The target is the chromosomal replication initiator DnaA C-terminal domain-containing protein from Bacteroidales.

Target sequence: MIMINEVSKKTGIPVNDLLGKSRKHEVSCVRQLYYKLLKEKTGFSTAKVAELCSRNHATVLYGIRKVNDMLQIGDKYAVRMWNKIKDLEA

Starting nanobody, numbered sequentially along the chain: QVQLVESGGGLVQAGGSLRLSCAASGYSLSNYNVGWFRQAPGKEREGVAAMFRRLGVILYADSVKGRFTISRDKGKNTVYLQMDSLKPEDTATYYCAARRLGSVGFSFAQWGQGTQVTVSS

A model of the two together, with the target as the first chain:
């Protein structure tokens, strides 16, 4: 999984939780920010991101839309976590 | 600013091969992520192959994996896309793209004008 170790280190969310299906708010938020990071840093399709993450394409699309909305409204947790990972280099 | 010029496109029979070249001028690509994208009429542009230097990985679209190979020639400041076993569905305009490491933003920012690849049955 590309970049996942760096995301885990920066956010404190274990790799297993990022790869898993936990519905805890903090875990879900960082997992969806990871989808956003991959989409933006690679420039590839959301379908490719879903393949890289072994997720359903609709799940990745929804996740990216949700965290974009959370960042737009200034959700404190989403903003803090995004600021920790947004400058990771691919 | 990097100026990118693609070449090597053309008409080829299904099963054939082409090699696309992307020459950069003005600056060295040594600190850039580079890639190839394509767009067929009526479709969105899609990533085909890209080299991510910090991570040391190369990504391919599933539809081209095993058939296409991205490479670069350090001495010529040039990126290549070797396309083998071409299929009619590979018909598209192919674009070279680049993004400087450490630059602001999220996706490839510099784009060539494109070269047409047409694969006939």

All structures and outcomes here were predicted by computer, and none has been tested experimentally.

## Trial 1: R54K and F108K

Together, R54K and F108K were predicted to weaken binding relative to the parent, the best design so far. In the binder's CDR2, R54 had rested against target E89 and shared a backbone hydrogen bond with target A90, while F108 in CDR3 only grazed target T42. The variant could not be placed reliably, and neither swap could be singled out.

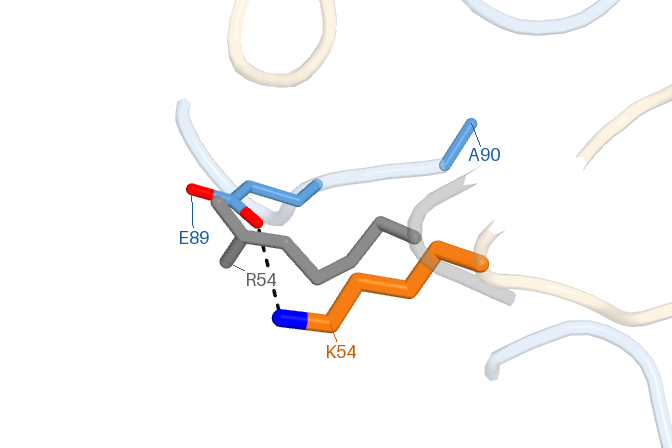
R54K is shown near target E89 and A90, with the old side chain gray, the new one orange and target residues blue. Throughout, dashed lines are the polar contacts of just the one model drawn; the description keeps to bonds found in a majority of the models.

## Trial 2: F52W and G105R

The F52W and G105R variant was expected to bind less tightly than the parent. F52 in CDR2 had sat against target T42 and A90, and G105 in CDR3 had brushed target K41. A larger ring or a positive charge near that lysine might have fitted poorly, but no dependable complex emerged to tell.

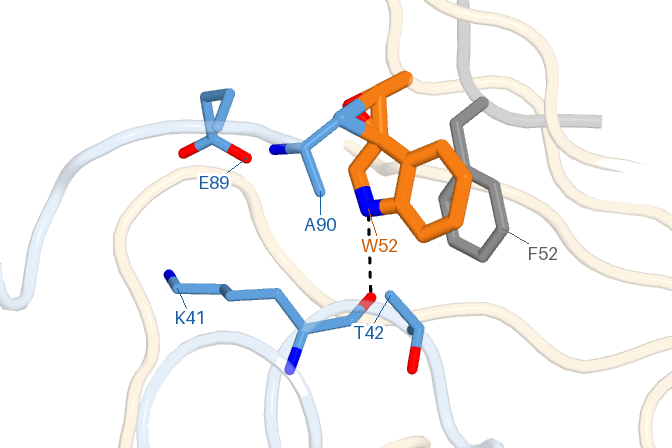
F52W is shown with target K41, T42, E89 and A90.

## Trial 3: A50V and G102M

With A50V and G102M, predicted binding came out weaker. The binder's small A50, in CDR2, had touched target F44, and the backbone of its G102, in CDR3, had hydrogen-bonded to target E89. Both swaps added hydrophobic bulk, but the variant's position was too uncertain to reveal whether either was responsible.

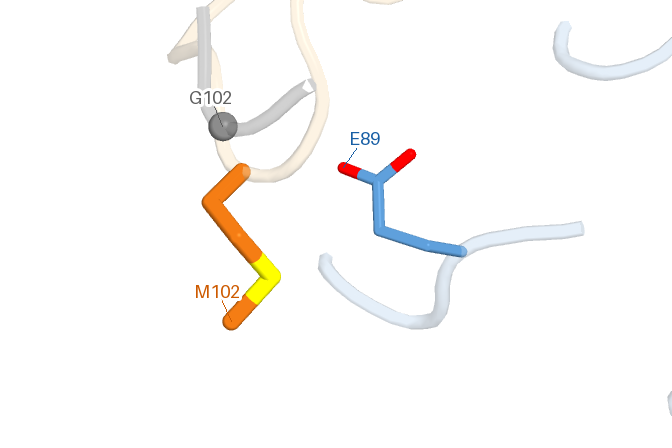
G102M is shown beside target E89.

## Trial 4: F106Y

F106Y left predicted binding about as it was, and the parent was kept. In CDR3, F106 had lain against target E40, K41 and W82, whereas tyrosine only skimmed E40. Losing that packing at no clear cost suggested that it contributed little.

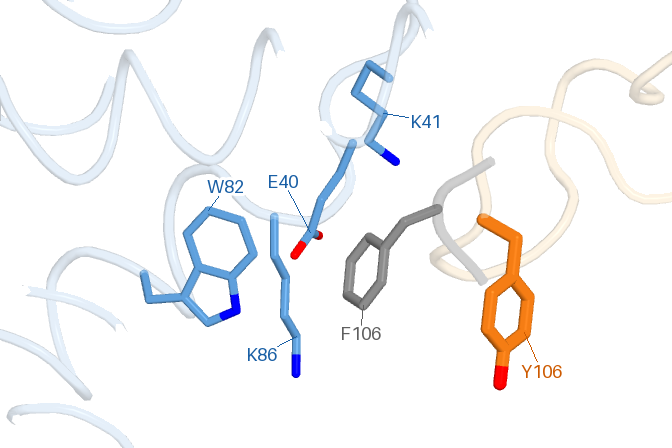
F106Y is shown with target E40, K41, W82 and K86.

## Trial 5: L59V and F106W

The L59V and F106W variant was expected to bind less tightly than the parent. L59 in CDR2 had nestled among target T42, F44 and L52, a largely hydrophobic patch that the shorter valine might struggle to fill. Tryptophan also enlarged the binder's ring near target E40, K41 and W82. No reliable arrangement was found, and the effects could not be separated.

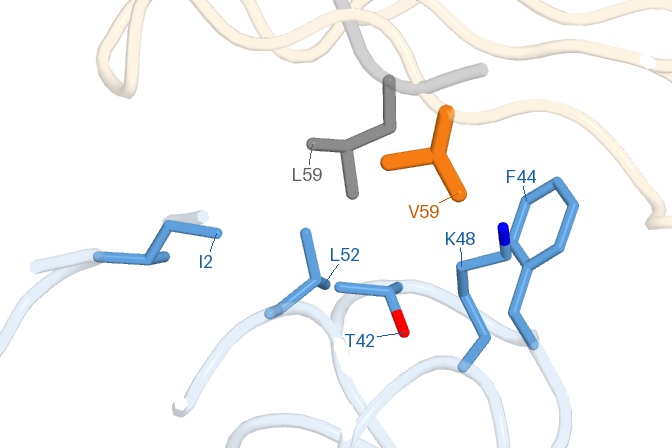
L59V is shown with target I2, T42, F44, K48 and L52.

## Trial 6: S107D

With S107D, modelled binding came out weaker. S107 in CDR3 had lightly touched target E40, so aspartate may have brought two negative charges together. That remained an inference, since the variant had no well-defined placement.

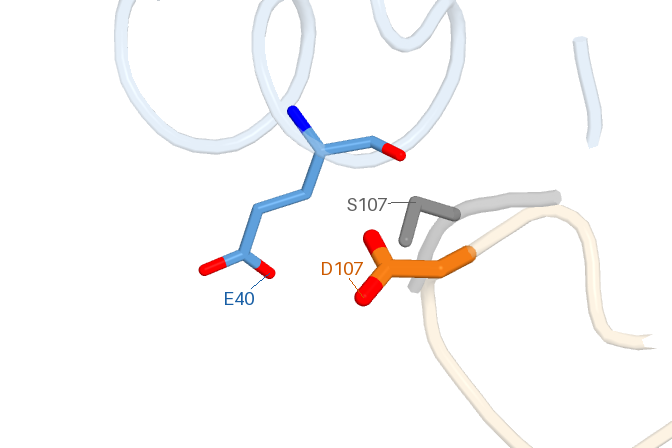
S107D is shown beside target E40.

## Trial 7: F52I

F52I was predicted to weaken binding, and it yielded no trustworthy complex. The branched isoleucine may have been a poor substitute for the flat ring that lay against target T42 and A90.

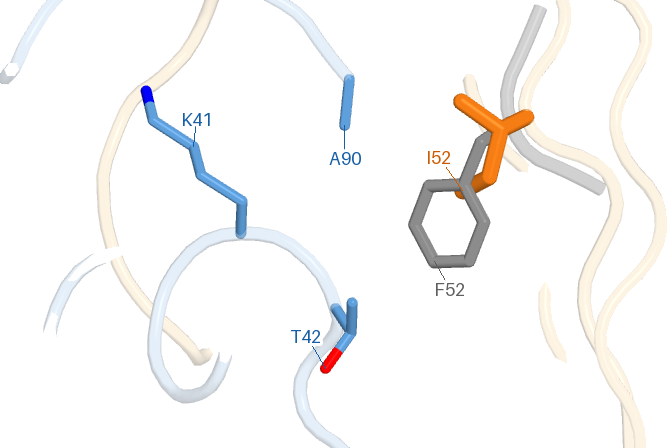
F52I is shown with target K41, T42 and A90, with the variant laid onto the earlier design's pose.

## Trial 8: R54S

The R54S variant was expected to bind less tightly than the parent, and its position on the target was uncertain. Serine could in principle keep the backbone hydrogen bond to target A90, but it lacked arginine's reach and positive charge. The acidic target E89 probably favored a long, basic neighbor.

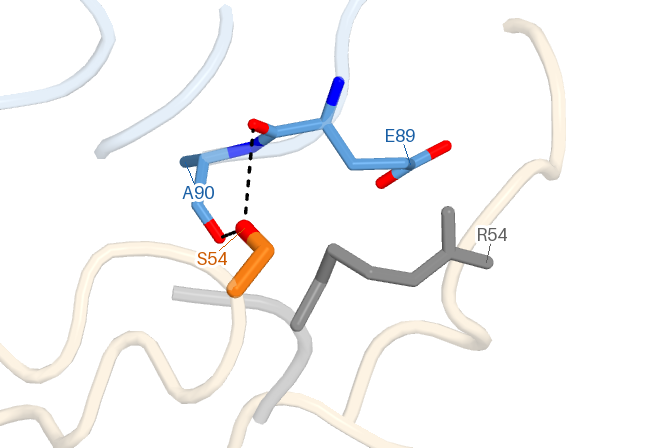
R54S is shown with target E89 and A90.

## Trial 9: F52Y and F106E

With F52Y and F106E, predicted binding came out stronger, and this variant became the parent. The binder's Y52 kept the ring contacts with target T42 and A90 and added a hydrogen bond to the T42 backbone, which phenylalanine's side chain could not make. Its E106 gave up the old ring's packing and only grazed target E40.

Elsewhere, binder K65 formed a salt bridge with target E51, and binder S107 hydrogen-bonded to the target's E40 backbone and leaned against K41. The tyrosine hydroxyl was a plausible source of the gain, although neither swap was tested alone.

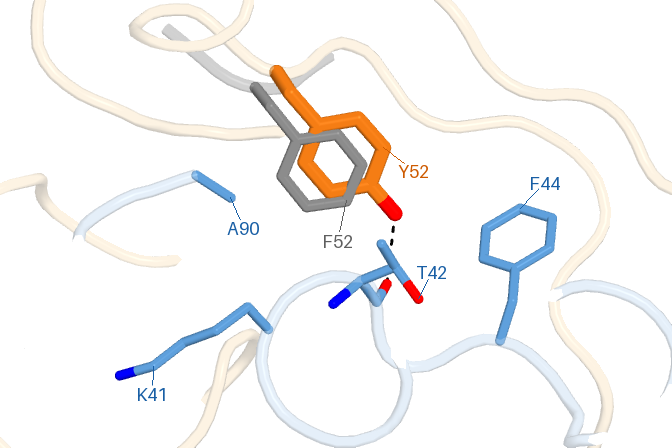
F52Y is shown with target K41, T42, F44 and A90.

## Trial 10: N33M and G102N

N33M and G102N were predicted to weaken binding greatly against the new parent. N33 in CDR1 had made only glancing contact with target A90, and binder G102 had offered its backbone to target E89. The variant could not be positioned with confidence, and the old contacts did not explain so large a loss.

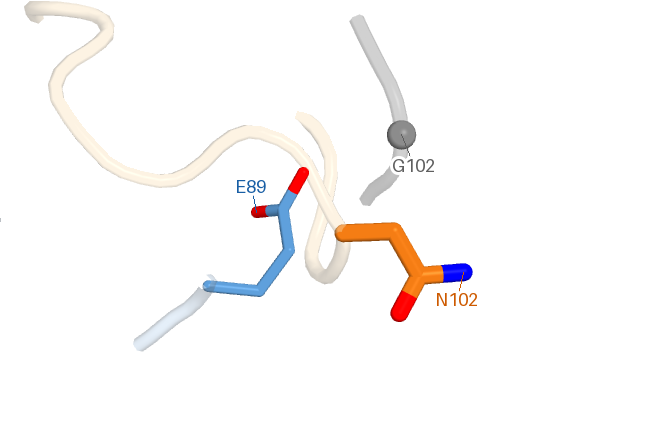
G102N is shown beside target E89, with the variant laid onto the earlier design's pose.

## Trial 11: L59V

The L59V variant was expected to bind far less tightly than the parent, and no reliable complex was found. Here the swap stood alone. Valine is hydrophobic too, so the loss suggested that leucine's length and shape mattered for filling the patch at target T42, F44 and L52.

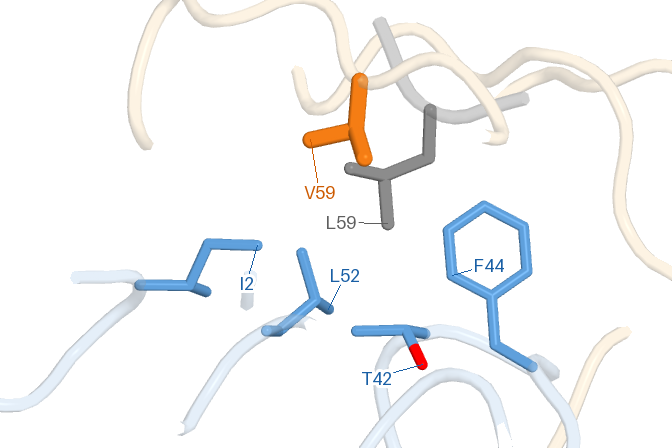
L59V is shown with target I2, T42, F44 and L52.

## Trial 12: V57F

With V57F, predicted binding came out about equal to the parent's, and the swap was not kept. V57 in CDR2 had no consistent contact, while phenylalanine reached target I2 and A90. Binder E106 and F108 also settled against target E40 and G43, respectively. However, binder L55 lost target I2, and the K65 salt bridge and S107 hydrogen bond from trial 9 disappeared. The gains and losses apparently cancelled.

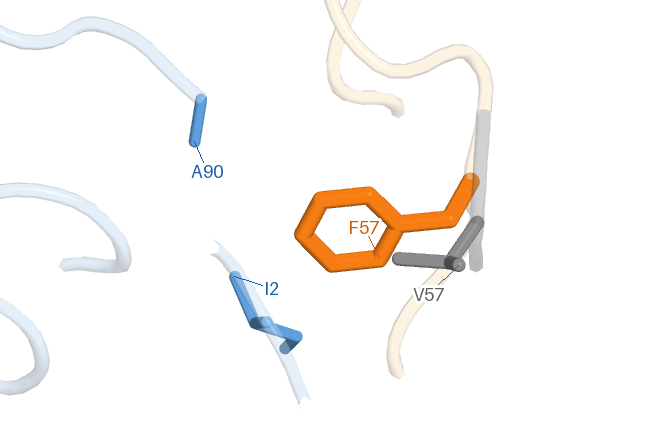
V57F is shown with target I2 and A90.

## Trial 13: R54K and R99G

R54K and R99G were predicted to strengthen binding, and both were carried forward. Binder K54 preserved arginine's contacts with target E89 and A90 and added a salt bridge to E89. In CDR3, R99 had held a positive charge near target K41; glycine removed that likely repulsion and made no lasting contact itself.

Binder S103 and S107 now hydrogen-bonded to target K41, and binder L59 reached target I2, although the K65 salt bridge and the bond from S107 to target E40 were lost. R54K had also been part of the weaker variant in trial 1, so its own share was uncertain.

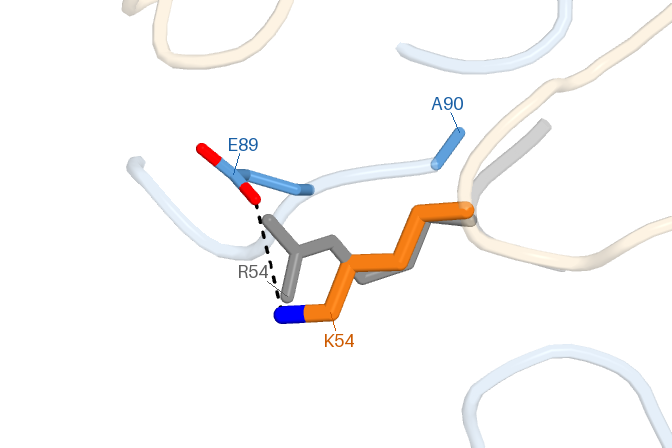
R54K is shown with target E89 and A90.

## Trial 14: G102R

The G102R variant was expected to bind far more tightly, and it became the parent. Glycine had offered only a backbone hydrogen bond to target E89. Arginine lay along target D87 and E89, formed salt bridges with both and hydrogen-bonded to the D87 backbone. Its length and charge probably suited this acidic tail in a way that the neutral methionine and asparagine, each tried with another swap, could not.

Nearby, binder L101 gained a backbone hydrogen bond with target A90, and binder G105 and S107 gained hydrogen bonds to target E40. Binder Y52 lost its contact with A90.

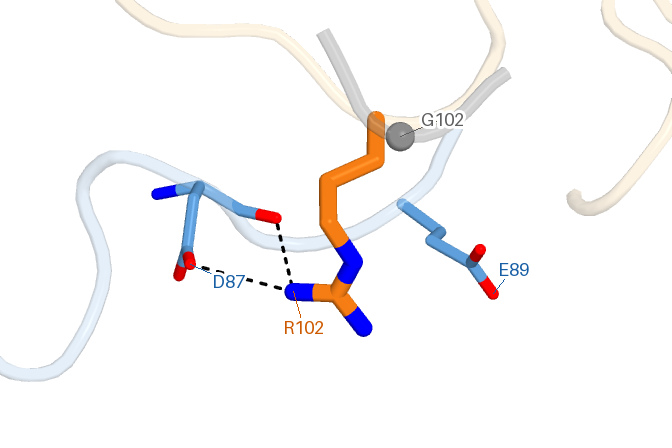
G102R is shown with target D87 and E89.

## Trial 15: L59V and L101F

With L59V and L101F, predicted binding came out far weaker than for the parent. Binder V59 touched target F44 and K48 but lost leucine's contacts with I2, T42 and L52. In CDR3, F101 kept the backbone hydrogen bond to target A90 and added nothing with its ring. Given trial 11, valine was the likelier cause, though L101F may have contributed.

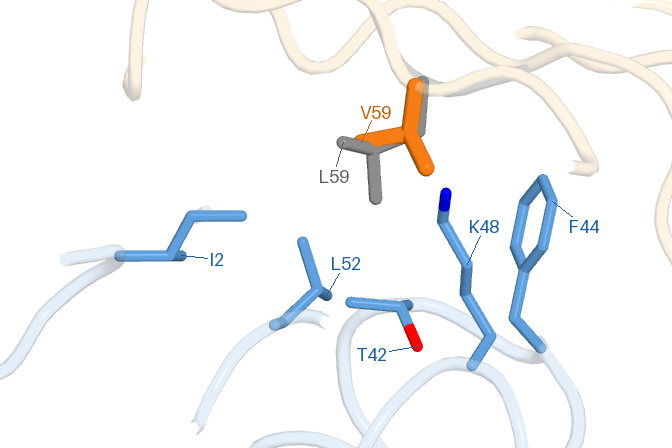
L59V is shown with target I2, T42, F44, K48 and L52.

## Trial 16: L101F and F108P

L101F and F108P were predicted to weaken binding greatly, leaving the variant without a dependable placement. Binder L101 had bonded through its backbone to target A90, and binder F108 had rested on target T42. Proline removed that aromatic ring and may have distorted CDR3, but the swaps were not tested separately.

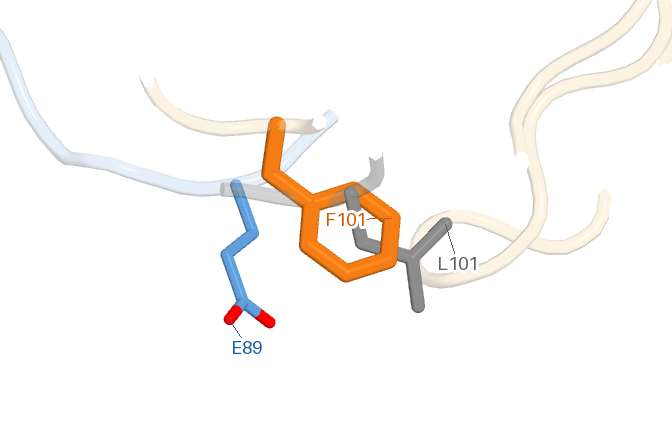
L101F is shown near target E89.

## Trial 17: L55Y and R102Q

The L55Y and R102Q variant was expected to bind far less tightly than the parent. In CDR2, Y55 hydrogen-bonded to target E6 and still touched A90, but lost leucine's contacts with I2 and M3 and its backbone bond to A90. Binder Q102 touched and hydrogen-bonded to target E89, but lost D87 and the salt bridges.

Binder Y52 and V57 picked up target A90 and I2, respectively, while binder L59 lost I2 and the backbone bonds from binder L101 and G105 disappeared. Losing the arginine's charge probably mattered, given trial 14, but L55Y could also have contributed.

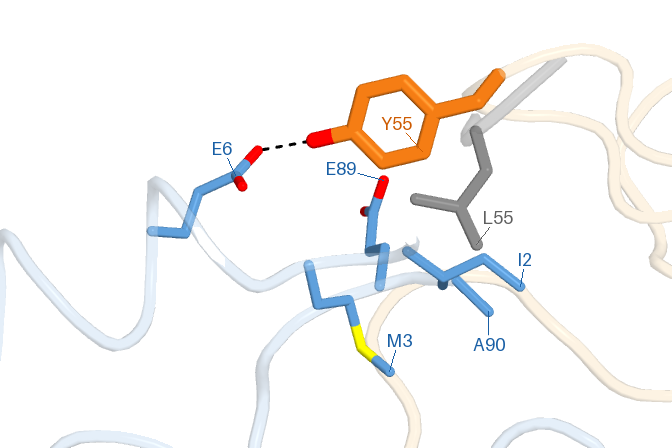
L55Y is shown with target I2, M3, E6, E89 and A90.

## What the predictions favor

The best design came from trial 14 and carried F52Y, R54K, R99G, G102R and F106E. It had a confidently modelled interface and was predicted to bind far more tightly than the starting nanobody.

Final sequence: QVQLVESGGGLVQAGGSLRLSCAASGYSLSNYNVGWFRQAPGKEREGVAAMYRKLGVILYADSVKGRFTISRDKGKNTVYLQMDSLKPEDTATYYCAAGRLRSVGESFAQWGQGTQVTVSS

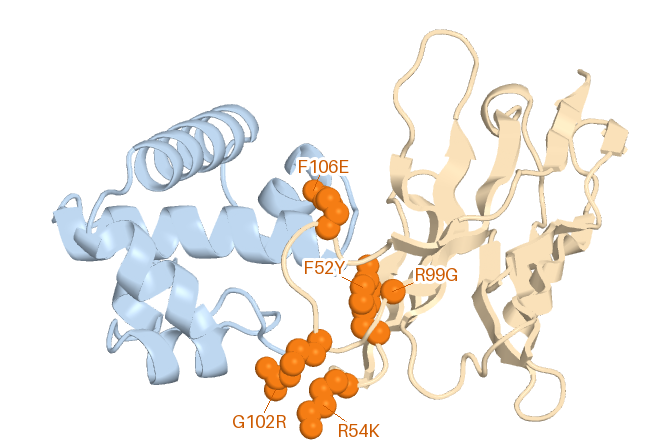
The whole final complex is shown with the target pale blue, the binder pale orange and the side chains that differ from the start as orange spheres.

The predictions favored long, positive side chains facing the target's acidic tail: arginine at binder position 102 for D87 and E89, the clearest single gain, and lysine or arginine at 54. Backbone hydrogen bonds from binder 54, 55 and 101 held the target's terminal A90.

Across target I2, M3, T42, F44 and L52, the favored design kept leucines at binder 55 and 59, with a tyrosine at 52 bonding to the T42 backbone. Near target E40 and K41, it used small residues, with glycine at binder 99 and hydrogen bonds from S103, G105 and S107. An aromatic ring at binder 106 appeared dispensable.

On their own, valine at binder 59, isoleucine at 52, serine at 54 and aspartate at 107 each weakened predicted binding and are the clearest swaps to avoid. Positive charge near target K41 and the loss of binder F108 also looked unfavorable, though that evidence came only from paired swaps.